# Side-chain changes in a minibinder against a FlgD/Vpr Ig-like domain-containing protein

The target is a FlgD/Vpr Ig-like domain-containing protein from Ignavibacteriota.

Target sequence: MKQTRTLLMLLSLSLLSSCGVFDPDDIDISGITRTSEDGTVIENDPDDWRMQGVVGAGQTFASVKPAYPNPVSSEKAVTFCFSLQVSADVQYNVVNKDGEKVSQILSDRLDSGSYLFAWDFKDSDRNKVSPGLYRVTATFVDAPKGENHLSTYGDIEIE

Starting binder sequence: MKIKSYVKGDRRYFKYREIYFVIRFPKNGGPPIIKLDGKSKDPKIQKLAFKVLLYLHKKYILQ

Computed backbone of the complex, before any changes:
Amino acid sequence: MKQTRTLLMLLSLSLLSSCGVFDPDDIDISGITRTSEDGTVIENDPDDWRMQGVVGAGQTFASVKPAYPNPVSSEKAVTFCFSLQVSADVQYNVVNKDGEKVSQILSDRLDSGSYLFAWDFKDSDRNKVSPGLYRVTATFVDAPKGENHLSTYGDIEIE
Amino acid sequence: MKIKSYVKGDRRYFKYREIYFVIRFPKNGGPPIIKLDGKSKDPKIQKLAFKVLLYLHKKYILQ
């Protein structure tokens, strides 16, 4: 079982669970899409890497591949691959299982093309994160108009 | 595999046949990112370009 929501407000006993905006539900990371070092998908988690769009639906100008390798040794790096059909603002962010932001690992305006980059498992202060489960979120906004928004997420296991 | 390259600013450029690759090394601490900008319509060349992309990524980014 993940974790229990034990943060309660005090008495009526609820205050531990209601430190206001600080009590988001923990992220339910119950599975990963397992991938080899060359990016081959070994076992797909259907909740991972589904691209979701907004108004203007059907305009899929960005695509992602599952992160690889997954699981990944903490002494290595995980690779991300995405493709753009148009110029776009691209962000990749990492959150931990408590929903806290760990790092913004990519934020850039990029032209059309296919791209690869890696995360070295360091947080925003350049400290190495603990092994465990992390959620990576990716967002794509077409540029310069910004009329189409695509987003997805996938979970990685650092060993 | 031998692929010629040159450096200009914060970027390293590669060309293999009609396919271009660029690695950018941002000085502000962001990750190196590699781009494939392929113009060929030949499926065999497209497949080869992806293999070259993976080779360059491993050699210059993943080490």

Every structure and every shift in binding described here is a computed prediction, unchecked by experiment.

## Variant 1: p.Pro31Ile and p.Phe50Trp

The binder's loop residue Pro31, which rests against target Ile105 and Phe117, becomes isoleucine. Phe50, on the binder's helix with no lasting target contact, becomes tryptophan. The variant ranks higher than the starting design, and both changes are carried forward.

Ile31 touches only Phe117, while Trp50 reaches target Lys65 and Cys81. The larger ring probably adds buried surface, although neither change is tested alone.

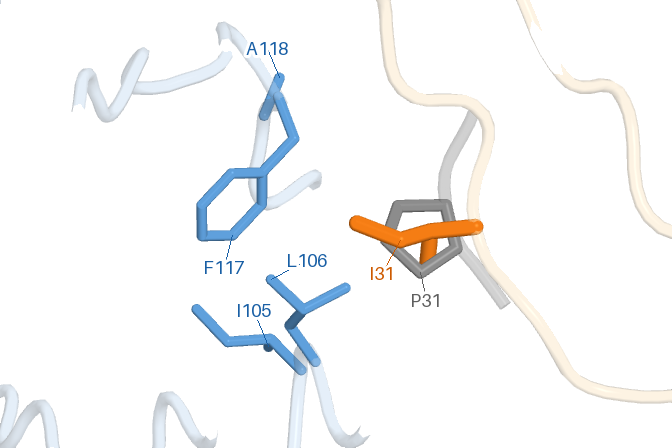
The p.Pro31Ile change near target Ile105 and Phe117, with the old side chain gray, the new one orange and target residues blue. Only one of the repeated predictions is pictured each time, with dashes for its possible hydrogen bonds; a bond that most other predictions lack is treated as absent in the text.

## Variant 2: p.Ile34His and p.Leu36Met

In the binder's fourth strand, Ile34 and Leu36 form backbone hydrogen bonds with target Leu116 and Ser114, respectively, and Ile34 also leans against Leu116. With histidine and methionine in their places, the variant ranks lower than the best design so far.

Both bonds survive, His34 still touches Leu116, Met36 settles against Ser114, and binder His57 gains a hydrogen bond to target Thr79. These contacts do not explain the drop, though polar histidine may suit Leu116 less well.

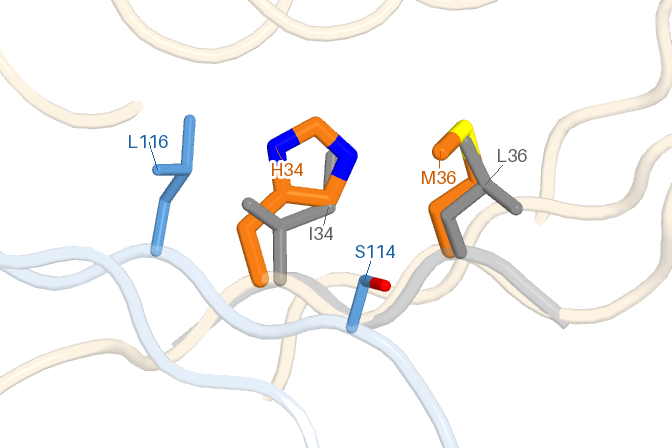
The p.Ile34His and p.Leu36Met changes beside target Ser114 and Leu116.

## Variant 3: p.Ile34Val, p.Lys35Pro and p.Leu36Thr

The same two strand positions change along with binder Lys35, which hydrogen-bonds to the backbone of target Ser112 and lies against Tyr115. This variant is predicted to bind far more weakly, and it cannot be placed reliably on the target. Proline lacks a backbone NH and fits strands poorly, so it may disrupt the pairing, but the other changes could contribute.

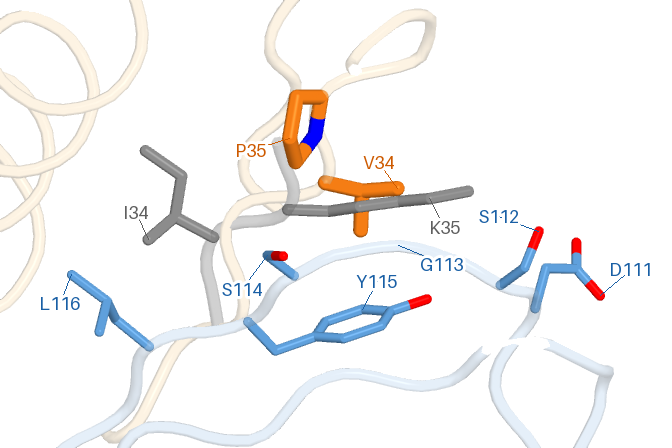
The p.Ile34Val and p.Lys35Pro changes laid onto the earlier design's pose, along target Asp111 to Leu116.

## Variant 4: p.Pro32Ile, p.Ile33Val and p.Leu62Gln

Binder Ile33, on the fourth strand, nestles among target Phe82, Leu106, Tyr115 and Phe117. The binder's loop residue Pro32 only grazes Phe117, and its helix residue Leu62 brushes target Ala77, Thr79 and Ala118. Changing all three ranks far lower and yields no trustworthy complex. Valine may underfill the hydrophobic patch, but its effect is not isolated.

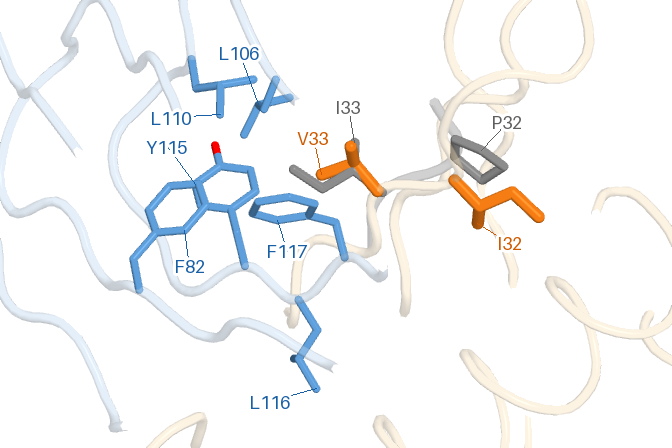
The p.Ile33Val and p.Pro32Ile changes with target Phe82, Leu106, Tyr115 and Phe117.

## Variant 5: p.Arg24Glu and p.Lys35Phe

Arg24, on the binder's third strand, forms a salt bridge with target Asp108 and here becomes glutamate. Phenylalanine replaces Lys35 beside target Ser112 and Tyr115. Predicted binding is much weaker, with no dependable binding geometry. Glutamate could repel Asp108, and phenylalanine cannot donate lysine's hydrogen bond, so either change may be responsible.

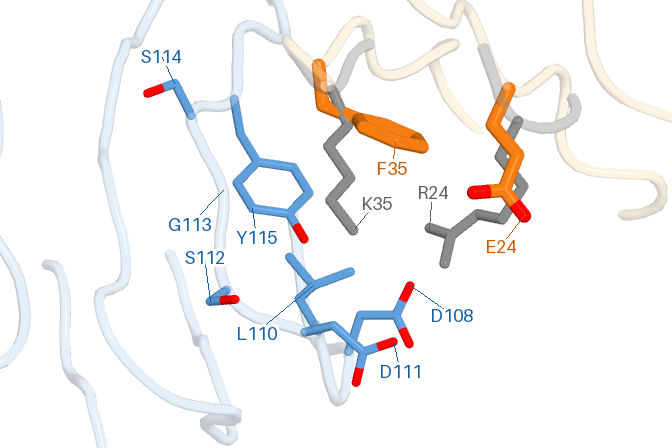
The p.Lys35Phe and p.Arg24Glu changes near target Asp108, Ser112 and Tyr115.

## Variant 6: p.Leu36His and p.His57Tyr

Histidine replaces binder Leu36, the backbone partner of target Ser114. Tyrosine replaces the helix residue His57, which touches target Thr79, Leu116 and Phe117. The ranking is essentially unchanged, and neither change is kept.

His36 retains the backbone bond and rests on Ser114, Tyr57 adds hydrogen bonds to Thr79 and the Phe117 backbone, and binder Lys35 meets target Gly113. The new bonds may only repay the cost of removing water from these polar groups.

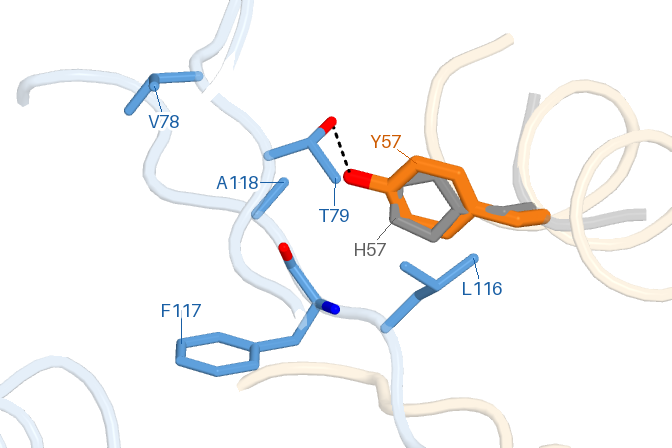
The p.His57Tyr change facing target Thr79, Leu116 and Phe117.

## Variant 7: p.Leu62Gln

Binder Leu62, in slight contact with target Ala77, Thr79 and Ala118, now becomes glutamine on its own. The variant ranks far lower, even though Gln62 hydrogen-bonds to Thr79. The contacts offer little explanation, but leucine may stabilize the helix or shelter the edge of the interface. This change could also account for the drop in variant 4.

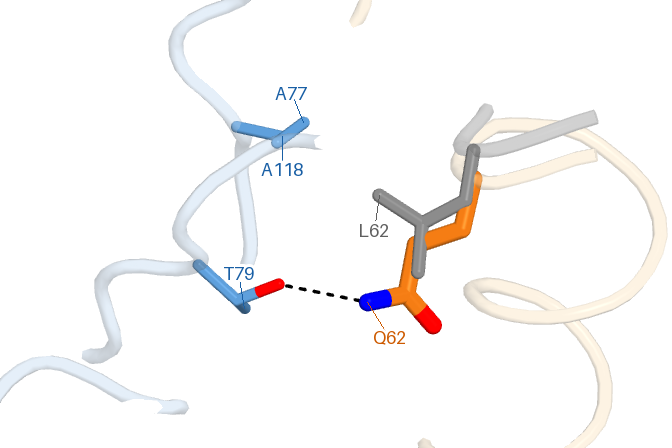
The p.Leu62Gln change beside target Ala77, Thr79 and Ala118.

## Variant 8: p.His57Tyr

Tyrosine again replaces binder His57 against target Thr79, Leu116 and Phe117, this time alone. It ranks about level with the best design so far and is not adopted. Tyr57 keeps those neighbors and again bonds to Thr79 and the Phe117 backbone, suggesting that a larger ring fits but extra hydrogen bonds bring little.

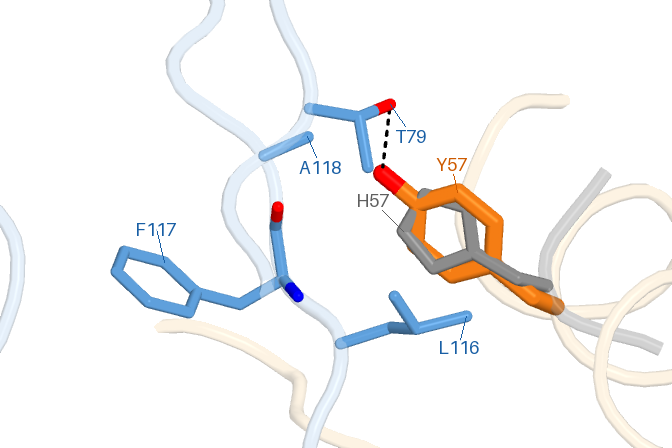
The p.His57Tyr change with target Thr79 and Leu116 to Ala118.

## Variant 9: p.Lys35Tyr

Binder Lys35, which engages the target's Ser112 backbone and Tyr115, becomes tyrosine. The result is predicted to bind far more weakly. Tyr35 still lies against Tyr115, but the Ser112 bond and the positive charge are gone. Aromatic contact apparently cannot make up for them.

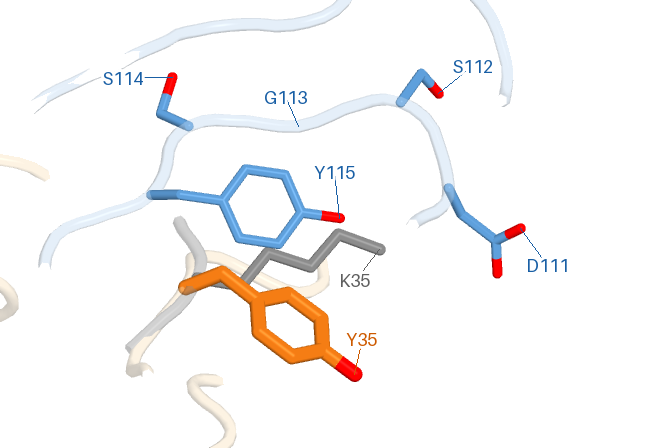
The p.Lys35Tyr change near target Ser112 and Tyr115.

## Variant 10: p.Ile33Met, p.Lys35Met and p.Leu62Gln

Methionine replaces both binder Ile33, in the patch around target Phe82, and Lys35, by target Ser112 and Tyr115. The lightly engaged binder Leu62 again becomes glutamine. Together they rank far lower.

Met33 extends its reach to target Leu110, Met35 keeps Tyr115 but loses Ser112, and Gln62 merely skims target Ala77. Since p.Leu62Gln is costly alone, little can be concluded about either methionine.

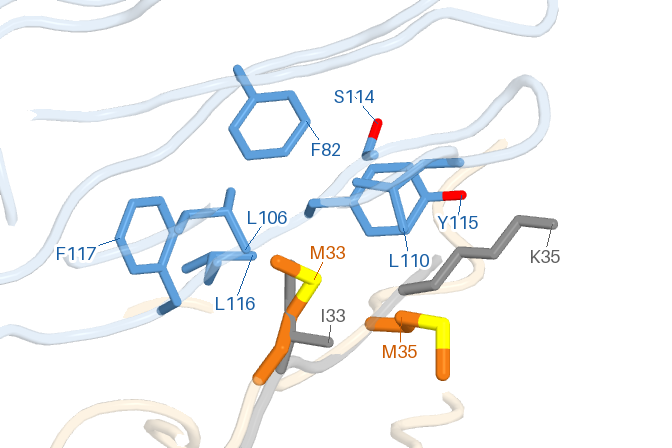
The p.Ile33Met and p.Lys35Met changes among target Phe82, Leu106, Leu110 and Tyr115.

## Variant 11: p.Ile61His

Ile61, near the end of the binder's helix, makes glancing contact with target Leu116 and Ala118. With histidine here, the design ranks far lower.

His61 finds no stable partner, and the binder shifts. Its Ile31, Ile34 and Trp50 lose their packing against target Phe117, Leu116 and Cys81, respectively. Binder Leu36 now meets Leu116, and Trp50 meets target Glu37 and Tyr68. Isoleucine may therefore help orient the binder despite its small direct role.

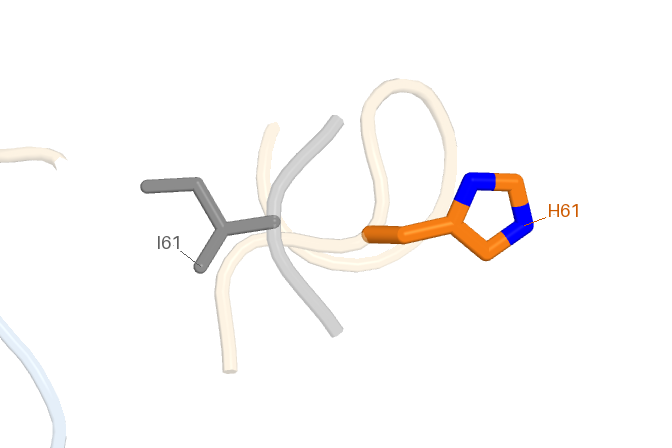
The p.Ile61His change, with the old binder laid onto the new pose and no target residue near enough to draw.

## Variant 12: p.Ile31Met and p.Lys35Thr

Binder Ile31, against target Phe117, becomes methionine, while Lys35, at target Ser112 and Tyr115, becomes threonine. Much weaker binding is predicted.

Met31 moves to target Ala118 and Asp120. Thr35 stays against Tyr115 but bonds to the backbone of target Ser114, probably being too short to reach Ser112. Either rearrangement could carry the penalty.

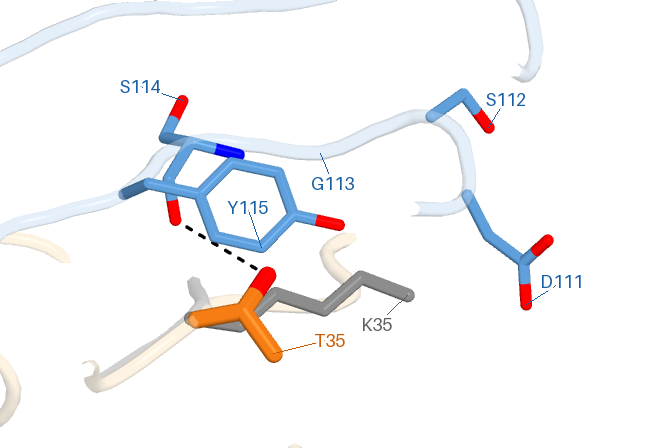
The p.Lys35Thr change beside target Ser112, Ser114 and Tyr115.

## Variant 13: p.Ile31Leu

Leucine takes the place of binder Ile31, next to target Phe117. The ranking holds about steady, so isoleucine stays. Leu31 trades Phe117 for target Ile105 and Trp119, which looks like an even exchange of hydrophobic contacts.

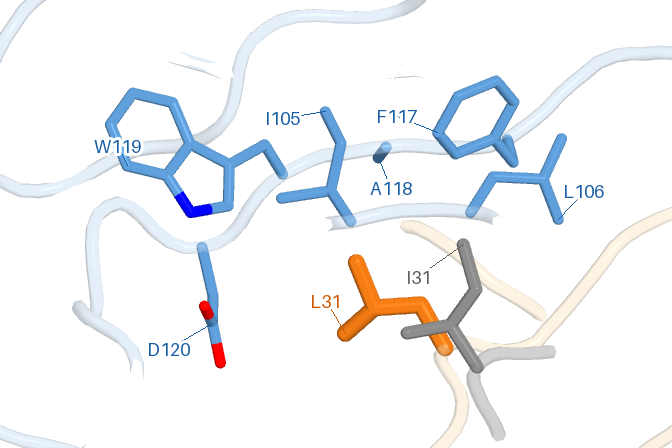
The p.Ile31Leu change with target Ile105, Phe117 and Trp119.

## Variant 14: p.His57Leu

Binder His57, whose ring meets target Thr79, Leu116 and Phe117, becomes leucine. This variant ranks far lower. Leu57 retains Thr79 and Leu116 but no longer reaches Phe117. Given that tyrosine is tolerated, the site seems to need a flat ring more than hydrophobicity alone.

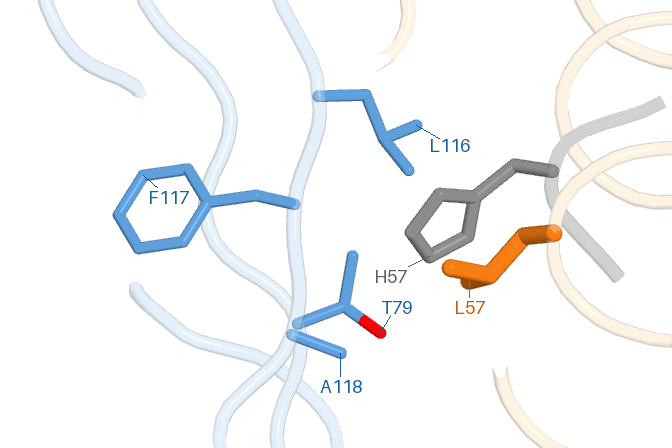
The p.His57Leu change facing target Thr79, Leu116 and Phe117.

## Variant 15: p.Lys35Tyr, p.Leu53Arg and p.His57Val

Arginine replaces the binder's helix residue Leu53, which sits against target Leu116. Binder Lys35, by target Ser112 and Tyr115, becomes tyrosine, and His57, by target Thr79, Leu116 and Phe117, becomes valine. The combination is predicted to bind far more weakly, and its placement is uncertain.

The p.Lys35Tyr change is already damaging alone. Losing the ring at position 57 and putting a charge beside Leu116 may add to the cost.

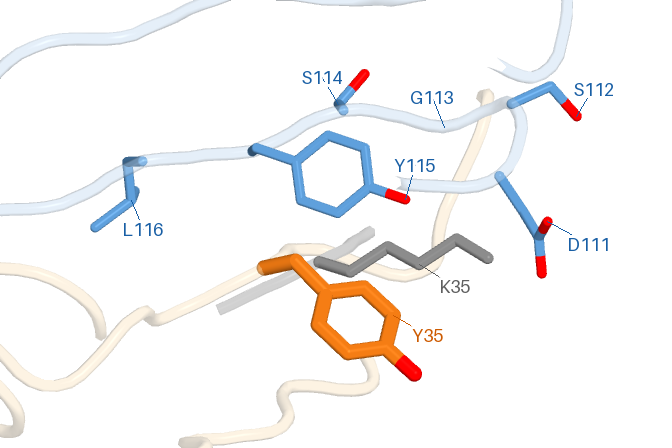
The p.Lys35Tyr change along target Asp111 to Leu116.

## Variant 16: p.Lys35Arg

Binder Lys35, bonded to the target's Ser112 backbone and lying along Tyr115, becomes arginine. The variant ranks higher and becomes the best design so far.

Arg35 preserves both contacts and adds a hydrogen bond to Tyr115, while binder His57 gains one to target Thr79. Arginine keeps the reach and positive charge, and its branched guanidinium group probably helps by serving both partners at once.

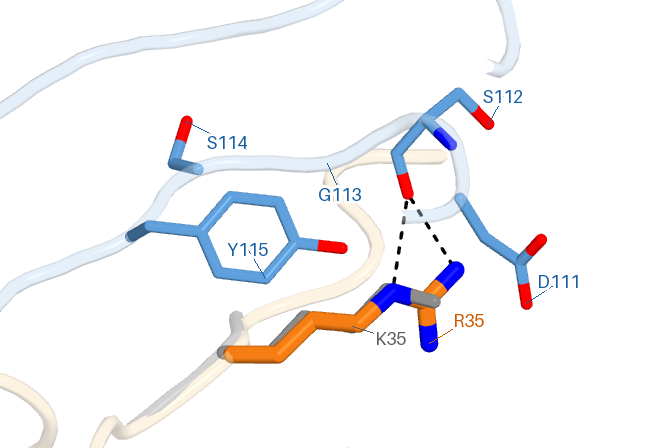
The p.Lys35Arg change near target Ser112 and Tyr115.

## Variant 17: p.Gly38Val, p.Leu53Met and p.His57Phe

The binder's loop residue Gly38, with no persistent target contact, becomes valine, and Leu53, against target Leu116, becomes methionine. Phenylalanine replaces His57, which bonds to target Thr79 and touches Leu116 and Phe117. This design is predicted to bind more tightly than the best design so far, and all three changes are kept.

Met53 spans target Tyr115 and Leu116, Phe57 keeps its neighbors without the hydrogen bond, and Val38 remains unengaged. Binder Asp37 now touches target Gly113, and Trp50 exchanges target Lys65 for Leu116. Fuller hydrophobic cover around Leu116 is a plausible reason, though no single change can be credited.

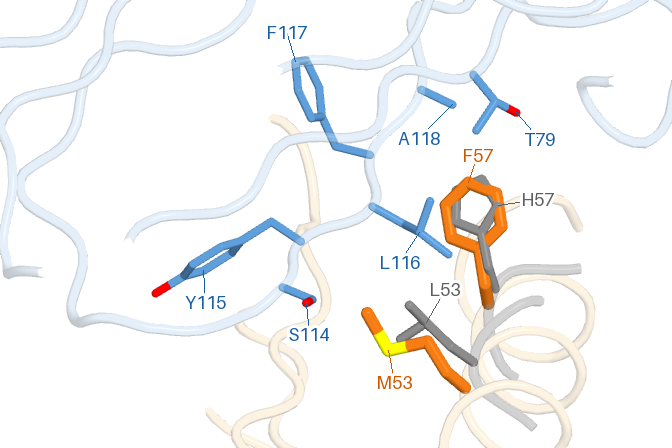
The p.His57Phe and p.Leu53Met changes with target Thr79, Tyr115, Leu116 and Phe117.

## The resulting design

Variant 17 is the best overall and ranks far higher than the start, with a confidently modelled interface. It carries p.Pro31Ile, p.Lys35Arg, p.Gly38Val, p.Phe50Trp, p.Leu53Met and p.His57Phe.

Final binder sequence: MKIKSYVKGDRRYFKYREIYFVIRFPKNGGIPIIRLDVKSKDPKIQKLAWKVMLYLFKKYILQ

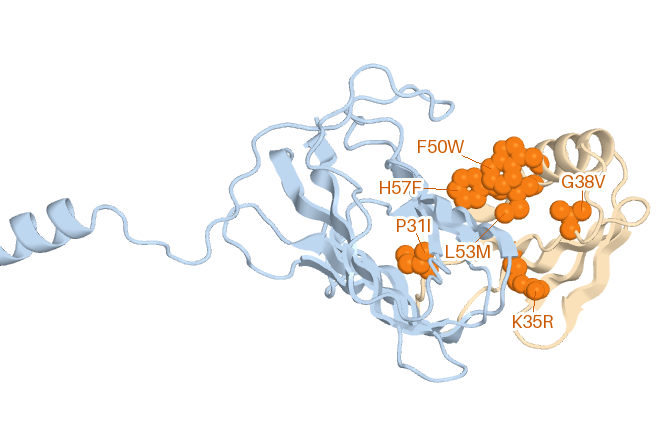
The whole final complex, with the target pale blue, the binder pale orange and side chains that differ from the start as orange spheres.

## What this target wants from a binder

The predictions favor a binder strand that pairs with target Leu116 and Ser114 through the backbones of positions 34 and 36. Alongside it, binder Ile33 fills the patch of target Phe82, Leu106, Tyr115 and Phe117, isoleucine or leucine suits position 31, and Arg24 meets target Asp108. Binder position 35 does best with a long, positive hydrogen-bond donor that reaches the target's Ser112 backbone, preferably arginine.

On the binder's helix, the predictions favor an aromatic ring at 57. Large hydrophobic residues at 50 and 53 surround target Leu116, although their support comes only from combined changes.

The predictions argue against polar replacements for binder Ile61 and Leu62, uncharged residues at 35 and aliphatic ones at 57. Less directly, they disfavor proline in the pairing strand and a negative charge at 24. Extra contacts or hydrogen bonds do not by themselves mean tighter predicted binding.